A tyrosine on one helix of the target marks this binding site, beside a nonpolar patch bordered by charged side chains. The target is a putative signal-transduction protein from Nitrososphaera containing cAMP-binding and CBS domains, and the sequence used may represent just one domain. The binder is a 63-residue miniprotein with two helices. All structures and outcomes here are computed, not measured.

Target sequence: MLFCGQIYTYMERAGRAVSLKAGKVADKAFVSMDENTLVADAAKTMYERKECTIIVTRNDPNTRSRIPAGIITERDIIYRIVAQNRGPFKVTLKDIMSAPLITVDSEATAEQALSIMKENDIGRLPVISRKGVIMGLLTMKMLVKRVSIGNAAQAE

Starting binder: GKKIQKMTKKLLKLAFEKWKYKYEFEKNPNKDKKAKKKFEKKAEKFKKKILKLLFEVVKLMGQ

Each mutant is compared with the parent sequence, the best design up to that point. All replacements are in the binder.

## Mutant F55Y

Phe55, on the binder's second helix, lies against the target's Lys44 and its landmark tyrosine, Tyr47. The prediction for F55Y is affinity-enhancing. Tyr55 keeps both partners and also reaches target Ala43, suggesting that the hydroxylated ring fills this surface more fully. F55Y is carried forward.

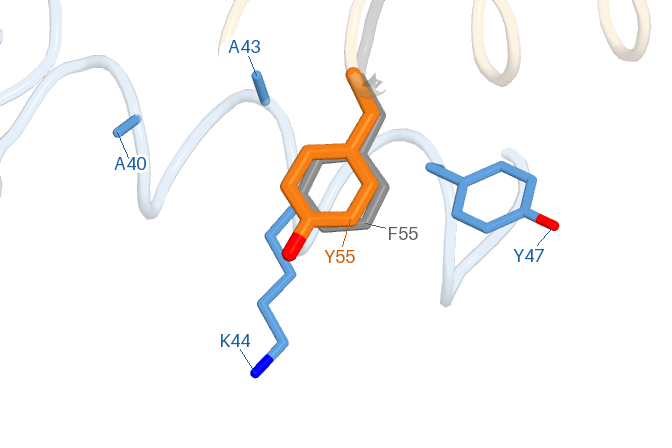
F55Y beside target Ala40, Ala43, Lys44 and Tyr47, with the old side chain gray, the new one orange and target residues blue. Here and below, any dashes link polar atoms that lie close in one sampled model; some don't hold up in repeat predictions, and the text doesn't count them.

## Mutant A15V+L51P+Y55S

Binder Ala15 grazes target Ile78 and Tyr79, Leu51 sits among target Met46, Tyr47, Lys50, Cys52 and Glu74, and Tyr55 covers the adjoining surface. What these replacements do is lower predicted affinity sharply. No reliable binding arrangement emerges. Proline probably disrupts the second helix and serine forfeits aromatic packing, although their effects are not separated.

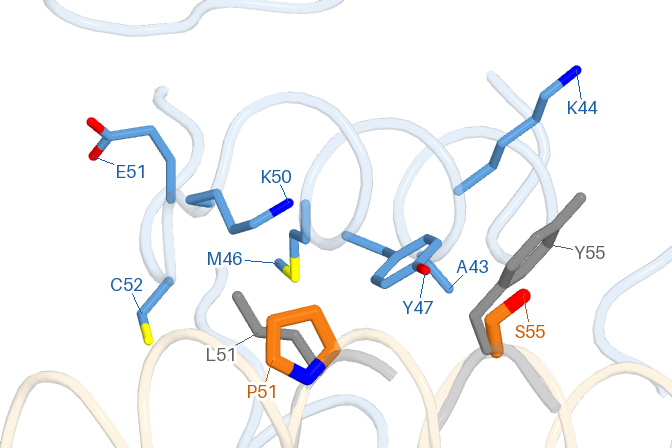
L51P and Y55S superimposed on the parent's pose, near target Lys44, Met46, Tyr47 and Cys52.

## Mutant F25M+P29K+K31N

Phe25 in the binder's first helix, and Pro29 and Lys31 in its loop, have no consistent target partner. Here the replacements lower predicted binding. The new residues also lack partners, so contacts do not explain the loss.

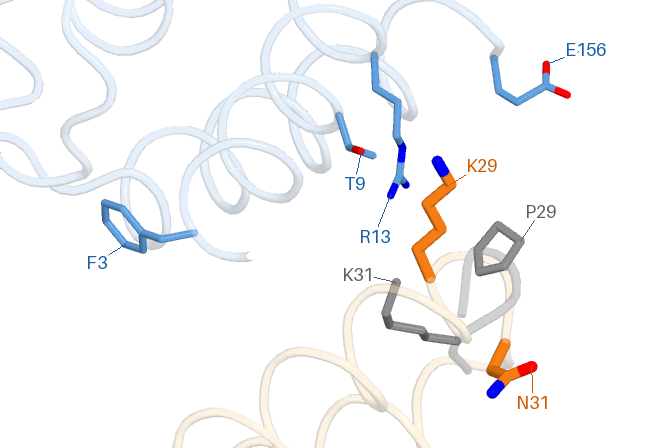
P29K and K31N with target Phe3, Thr9, Arg13 and Glu156.

## Mutant K47D

Binder Lys47, on the second helix, rests on target Lys50 and Cys52 and hydrogen-bonds to the Lys50 backbone. With K47D, the modelled complex seems about as tightly bound. The binder shifts, placing Asp47 against target Cys4 and Cys52 and near the like-charged Glu74. New packing may offset that repulsion and the lost hydrogen bond. Lys47 is retained.

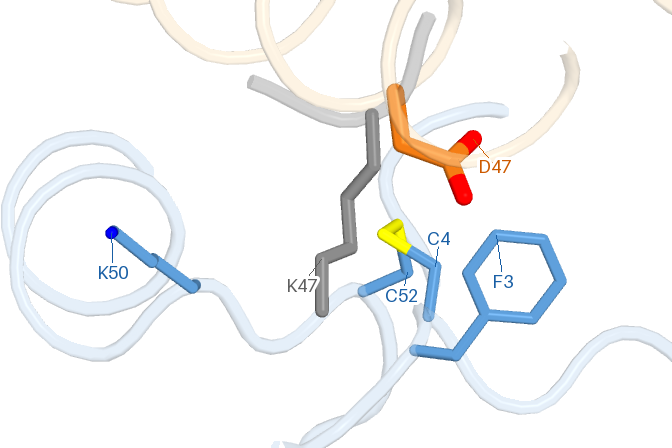
K47D with target Phe3, Cys4, Lys50 and Cys52.

## Mutant K59R

Lys59, near the binder's C-terminus, only brushes target Phe89. K59R is predicted to be affinity-neutral. Arginine preserves both the charge and the marginal contact, which probably explains the indifference, and it is not adopted.

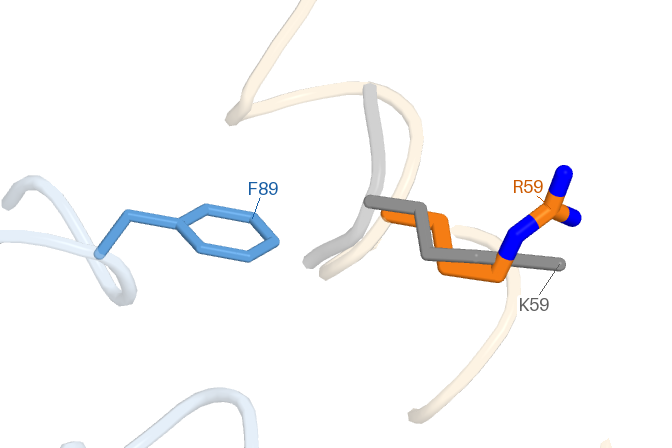
K59R beside target Phe89.

## Mutant A15V+K36E+K59Q

Binder Ala15, on the first helix, lightly meets target Ile78 and Tyr79. On the second, Lys36 has no stable partner and Lys59 skims target Phe89. Their joint replacement raises predicted affinity. Val15 now leans on target Arg75, while Glu36 and Gln59 gain nothing.

Elsewhere, binder Glu40 gains a salt bridge to target Lys141, binder Lys18 loses its bridge to target Glu74, and binder Leu11 leaves target Val82. Valine's added bulk is a plausible contributor, but no replacement is tested alone. All three enter the parent sequence.

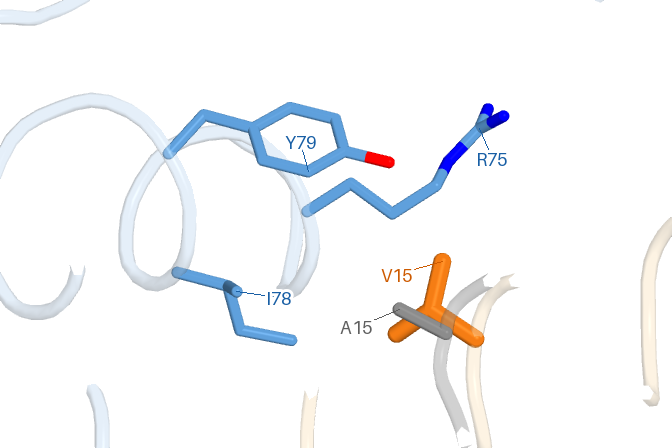
A15V with target Arg75, Ile78 and Tyr79.

## Mutant K47T

Binder Lys47 still hydrogen-bonds to the backbone of target Lys50 and lies along that residue and Cys52. Here K47T lowers predicted binding. Thr47 scarcely reaches Cys52, and binder Lys48 and Leu51 lose contact with target Lys50 and Tyr47, respectively. Unlike aspartate, threonine apparently finds no alternative packing to compensate for its shortness.

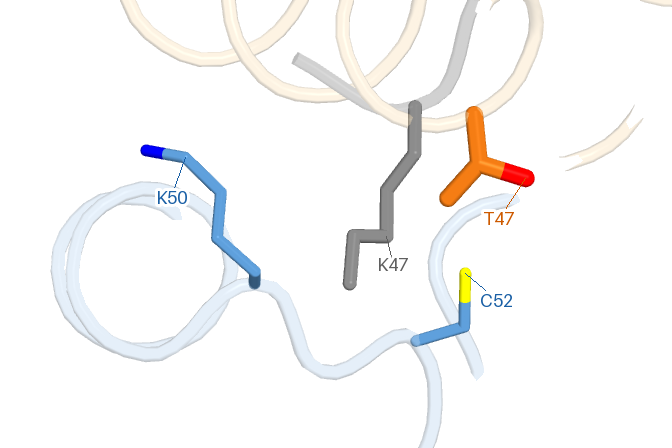
K47T beside target Lys50 and Cys52.

## Mutant Y55H

In the current parent sequence, Tyr55 rests against target Lys44 and Tyr47. With Y55H, the modelled complex seems more loosely bound. His55 has the same partners, so the difference may lie in how well its smaller, more polar ring covers them.

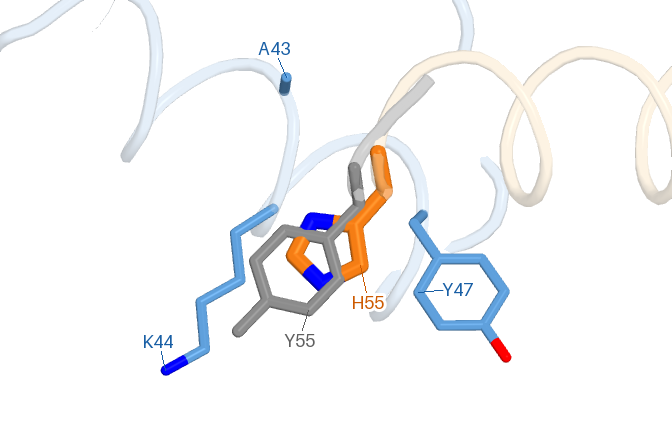
Y55H with target Ala43, Lys44 and Tyr47.

## Mutant K18W

Binder Lys18, on the first helix, now makes only glancing contact with target Glu74. The prediction for K18W is strongly affinity-reducing. Trp18 finds no lasting partner, although neighbouring Trp19 settles against target Arg75. A bulky ring may suit this charged edge poorly, but the contacts do not account for so large a loss.

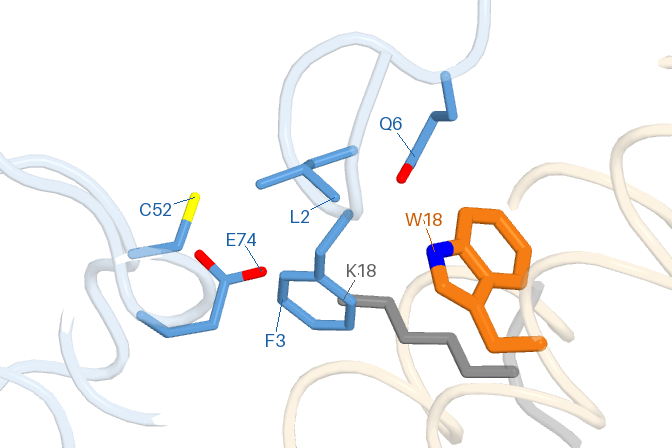
K18W with target Leu2, Phe3, Gln6, Cys52 and Glu74.

## Mutant E26V+L51M+L54I

Binder Glu26 brushes target Phe3, Leu51 nestles among Met46, Tyr47 and their target neighbours, and Leu54 meets target Glu74, Ile77 and Ile78. The effect on this binder is a large fall in predicted affinity. Val26 engages Phe3 and Ile54 keeps its partners, but Met51 retains only Met46 and Cys52. Binder Glu40 also stops packing against target Lys141. Poorer filling at position 51 is a likely, though unisolated, cause.

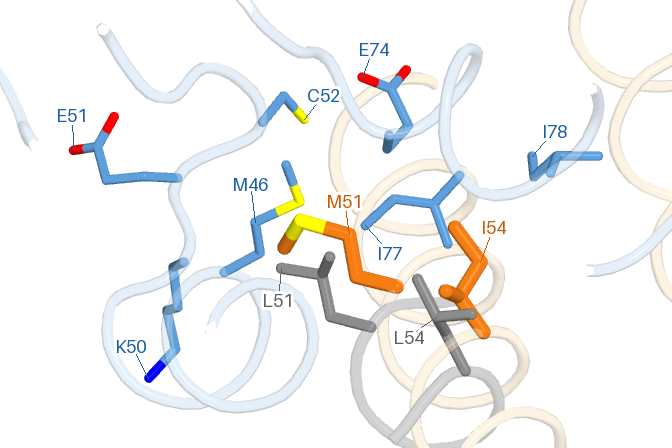
L51M and L54I with target Met46, Cys52, Glu74, Ile77 and Ile78.

## Mutant E40Y

Binder Glu40, on the second helix, lies against target Lys141 and forms a salt bridge with it. Here E40Y keeps predicted binding steady. Tyr40 preserves the packing without the charge pair, suggesting that this bridge is dispensable. The parent sequence keeps Glu40.

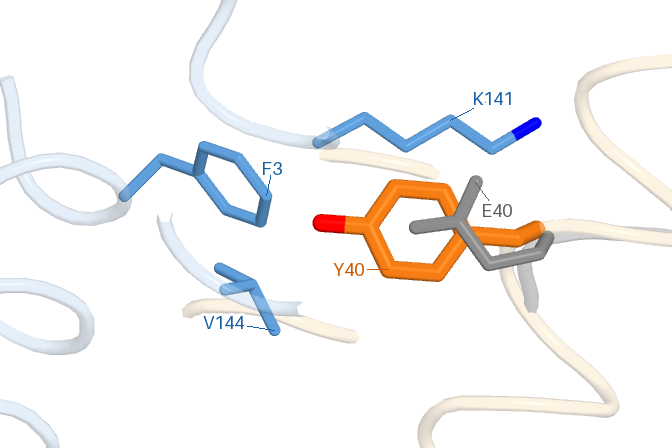
E40Y with target Phe3, Lys141 and Val144, the old binder superimposed on the new pose.

## Mutant L12A+F39R+K52Y

Binder Leu12 contacts target Tyr79, Phe39 has no regular partner, and Lys52 rests on target Tyr47. With these replacements, the modelled complex seems more loosely bound. Ala12 loses Tyr79, Arg39 remains unengaged, and Tyr52 keeps Tyr47. Binder Lys18 regains its bridge to target Glu74, while the bridge from Glu40 to target Lys141 breaks. Shortening Leu12 may be responsible, though the others could contribute.

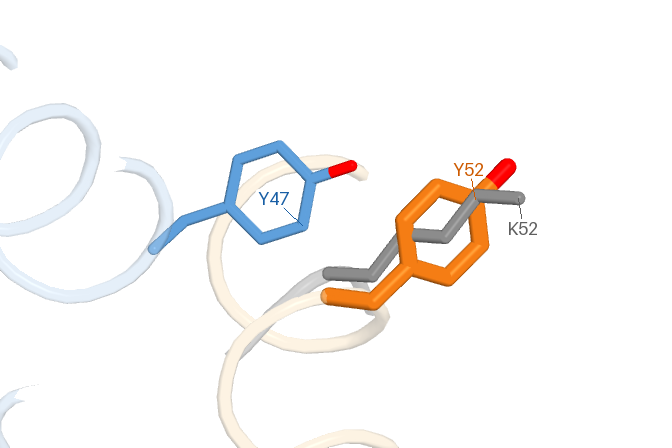
K52Y beside target Tyr47.

## Mutant W19D

Trp19, on the binder's first helix, makes no persistent target contact in the parent sequence. W19D is predicted to be affinity-enhancing. Asp19 forms a salt bridge with target Arg75, while binder Glu40 loses its packing and bridge with target Lys141. Exchanging an idle aromatic ring for a complementary charge apparently outweighs that loss. W19D is carried forward.

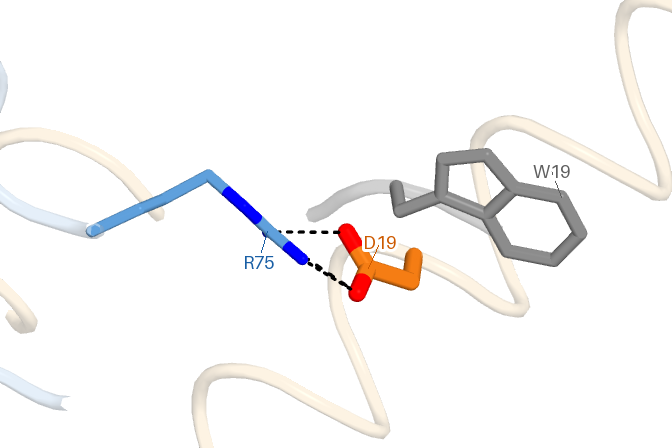
W19D beside target Arg75.

## Mutant K31Y+V58W+M61N

Binder Lys31 is unengaged in the loop, Val58 fits against target Ala40, Ala43 and Pro88, and Met61 covers target Val82, Asn85 and Pro88. What this combination does is lower predicted affinity greatly. The binder can no longer be placed with confidence. Tryptophan may overfill the valine's space and asparagine may sacrifice nonpolar contact, but neither is examined separately.

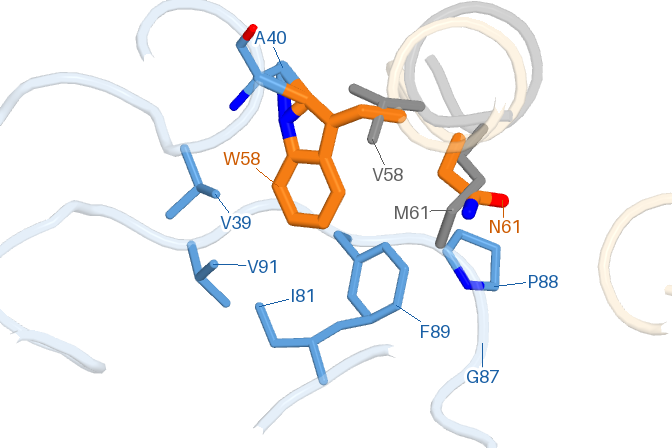
V58W and M61N with target Ala40, Ile81, Pro88 and Phe89.

## Mutant E40D

Binder Glu40 now only grazes target Lys141. Here E40D leaves predicted binding about level. Asp40 restores the salt bridge, again suggesting that this pairing adds little, and the replacement is not kept.

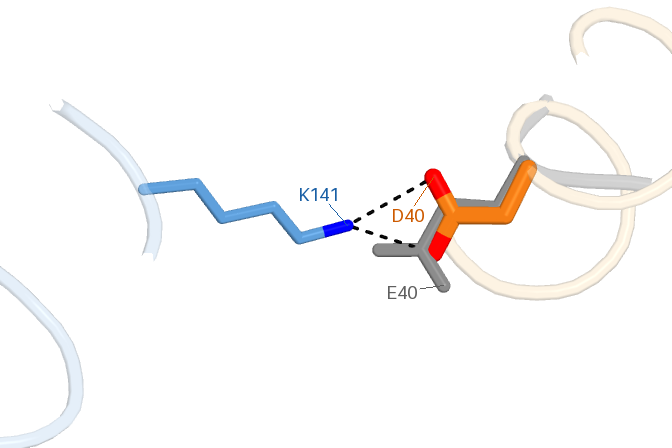
E40D beside target Lys141.

## Mutant L12F+E40D+Y55H

Binder Leu12 meets target Tyr79, Glu40 skims target Lys141, and Tyr55 lies on target Lys44 and Tyr47. With all three replaced, the modelled complex seems about as tightly bound. Phe12 spreads across target Ile78, Tyr79 and Ala83, Asp40 bridges to Lys141, and His55 keeps both partners. Because Y55H alone is unfavourable and E40D neutral, Phe12 may be compensating for histidine. The parent sequence stands.

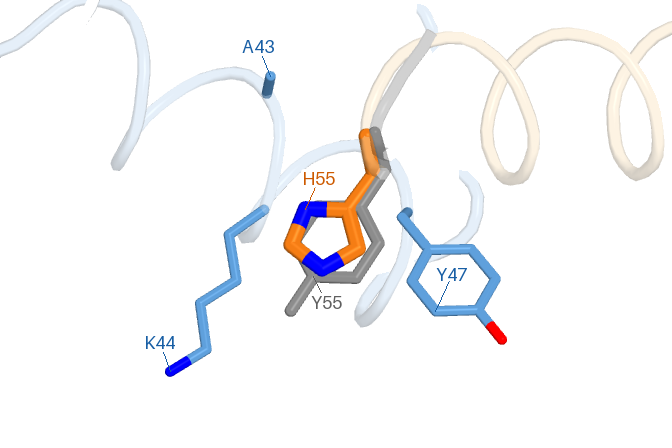
Y55H with target Ala43, Lys44 and Tyr47.

## Mutant K3E

Lys3, near the binder's N-terminus, has no consistent target contact. The prediction for K3E is affinity-neutral. Glu3 is equally unengaged, probably too distant for the charge reversal to matter, and is not adopted.

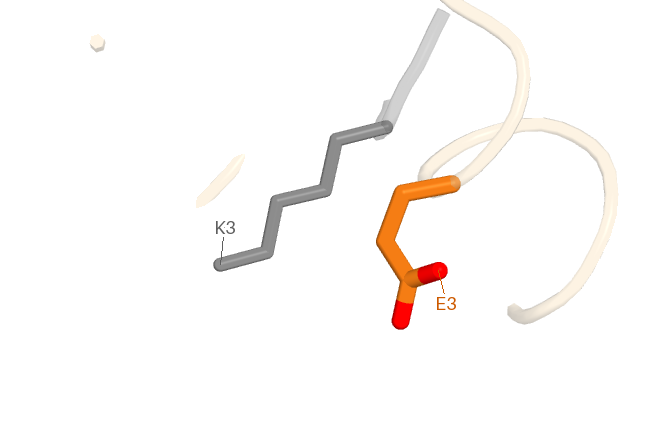
K3E, with no target residue near enough to draw.

## The resulting design

The best design combines A15V+W19D+K36E+F55Y+K59Q. It is predicted to bind far better than the starting binder, with a confidently modelled interface.

Final binder: GKKIQKMTKKLLKLVFEKDKYKYEFEKNPNKDKKAEKKFEKKAEKFKKKILKLLYEVVQLMGQ

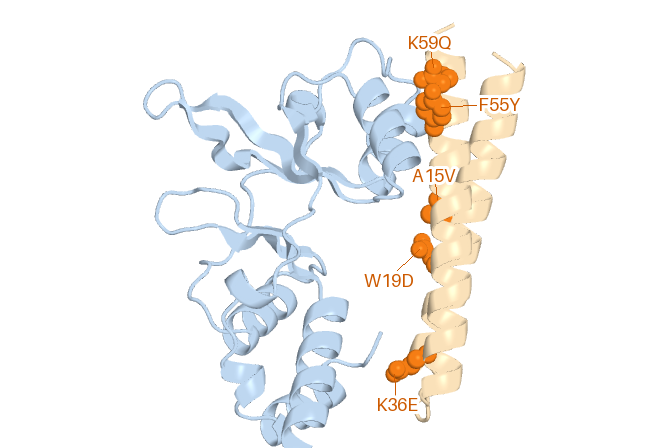
The final complex, with the target pale blue, the binder pale orange and side chains that differ from the start as orange spheres.

The predictions favor a largely nonpolar face on the binder's second helix: leucine at 51 beside target Met46 and Tyr47, leucine at 54 on target Ile77 and Ile78, and a compact Val58 with Met61 around target Pro88. At binder position 55, tyrosine is preferred to phenylalanine or histidine. Lysine at 47 reaches the target backbone, although aspartate is tolerated in a shifted pose.

On the first helix, they favor aspartate at 19 opposite target Arg75 and, less certainly, valine at 15 and a sizeable hydrophobic residue at 12 against target Tyr79. Binder positions 3, 40 and 59 appear permissive. The predictions argue against tryptophan at 18 and threonine at 47. From combined replacements only, they also caution against proline or methionine at 51, bulk at 58, a short polar residue at 61, and changes in and near the loop.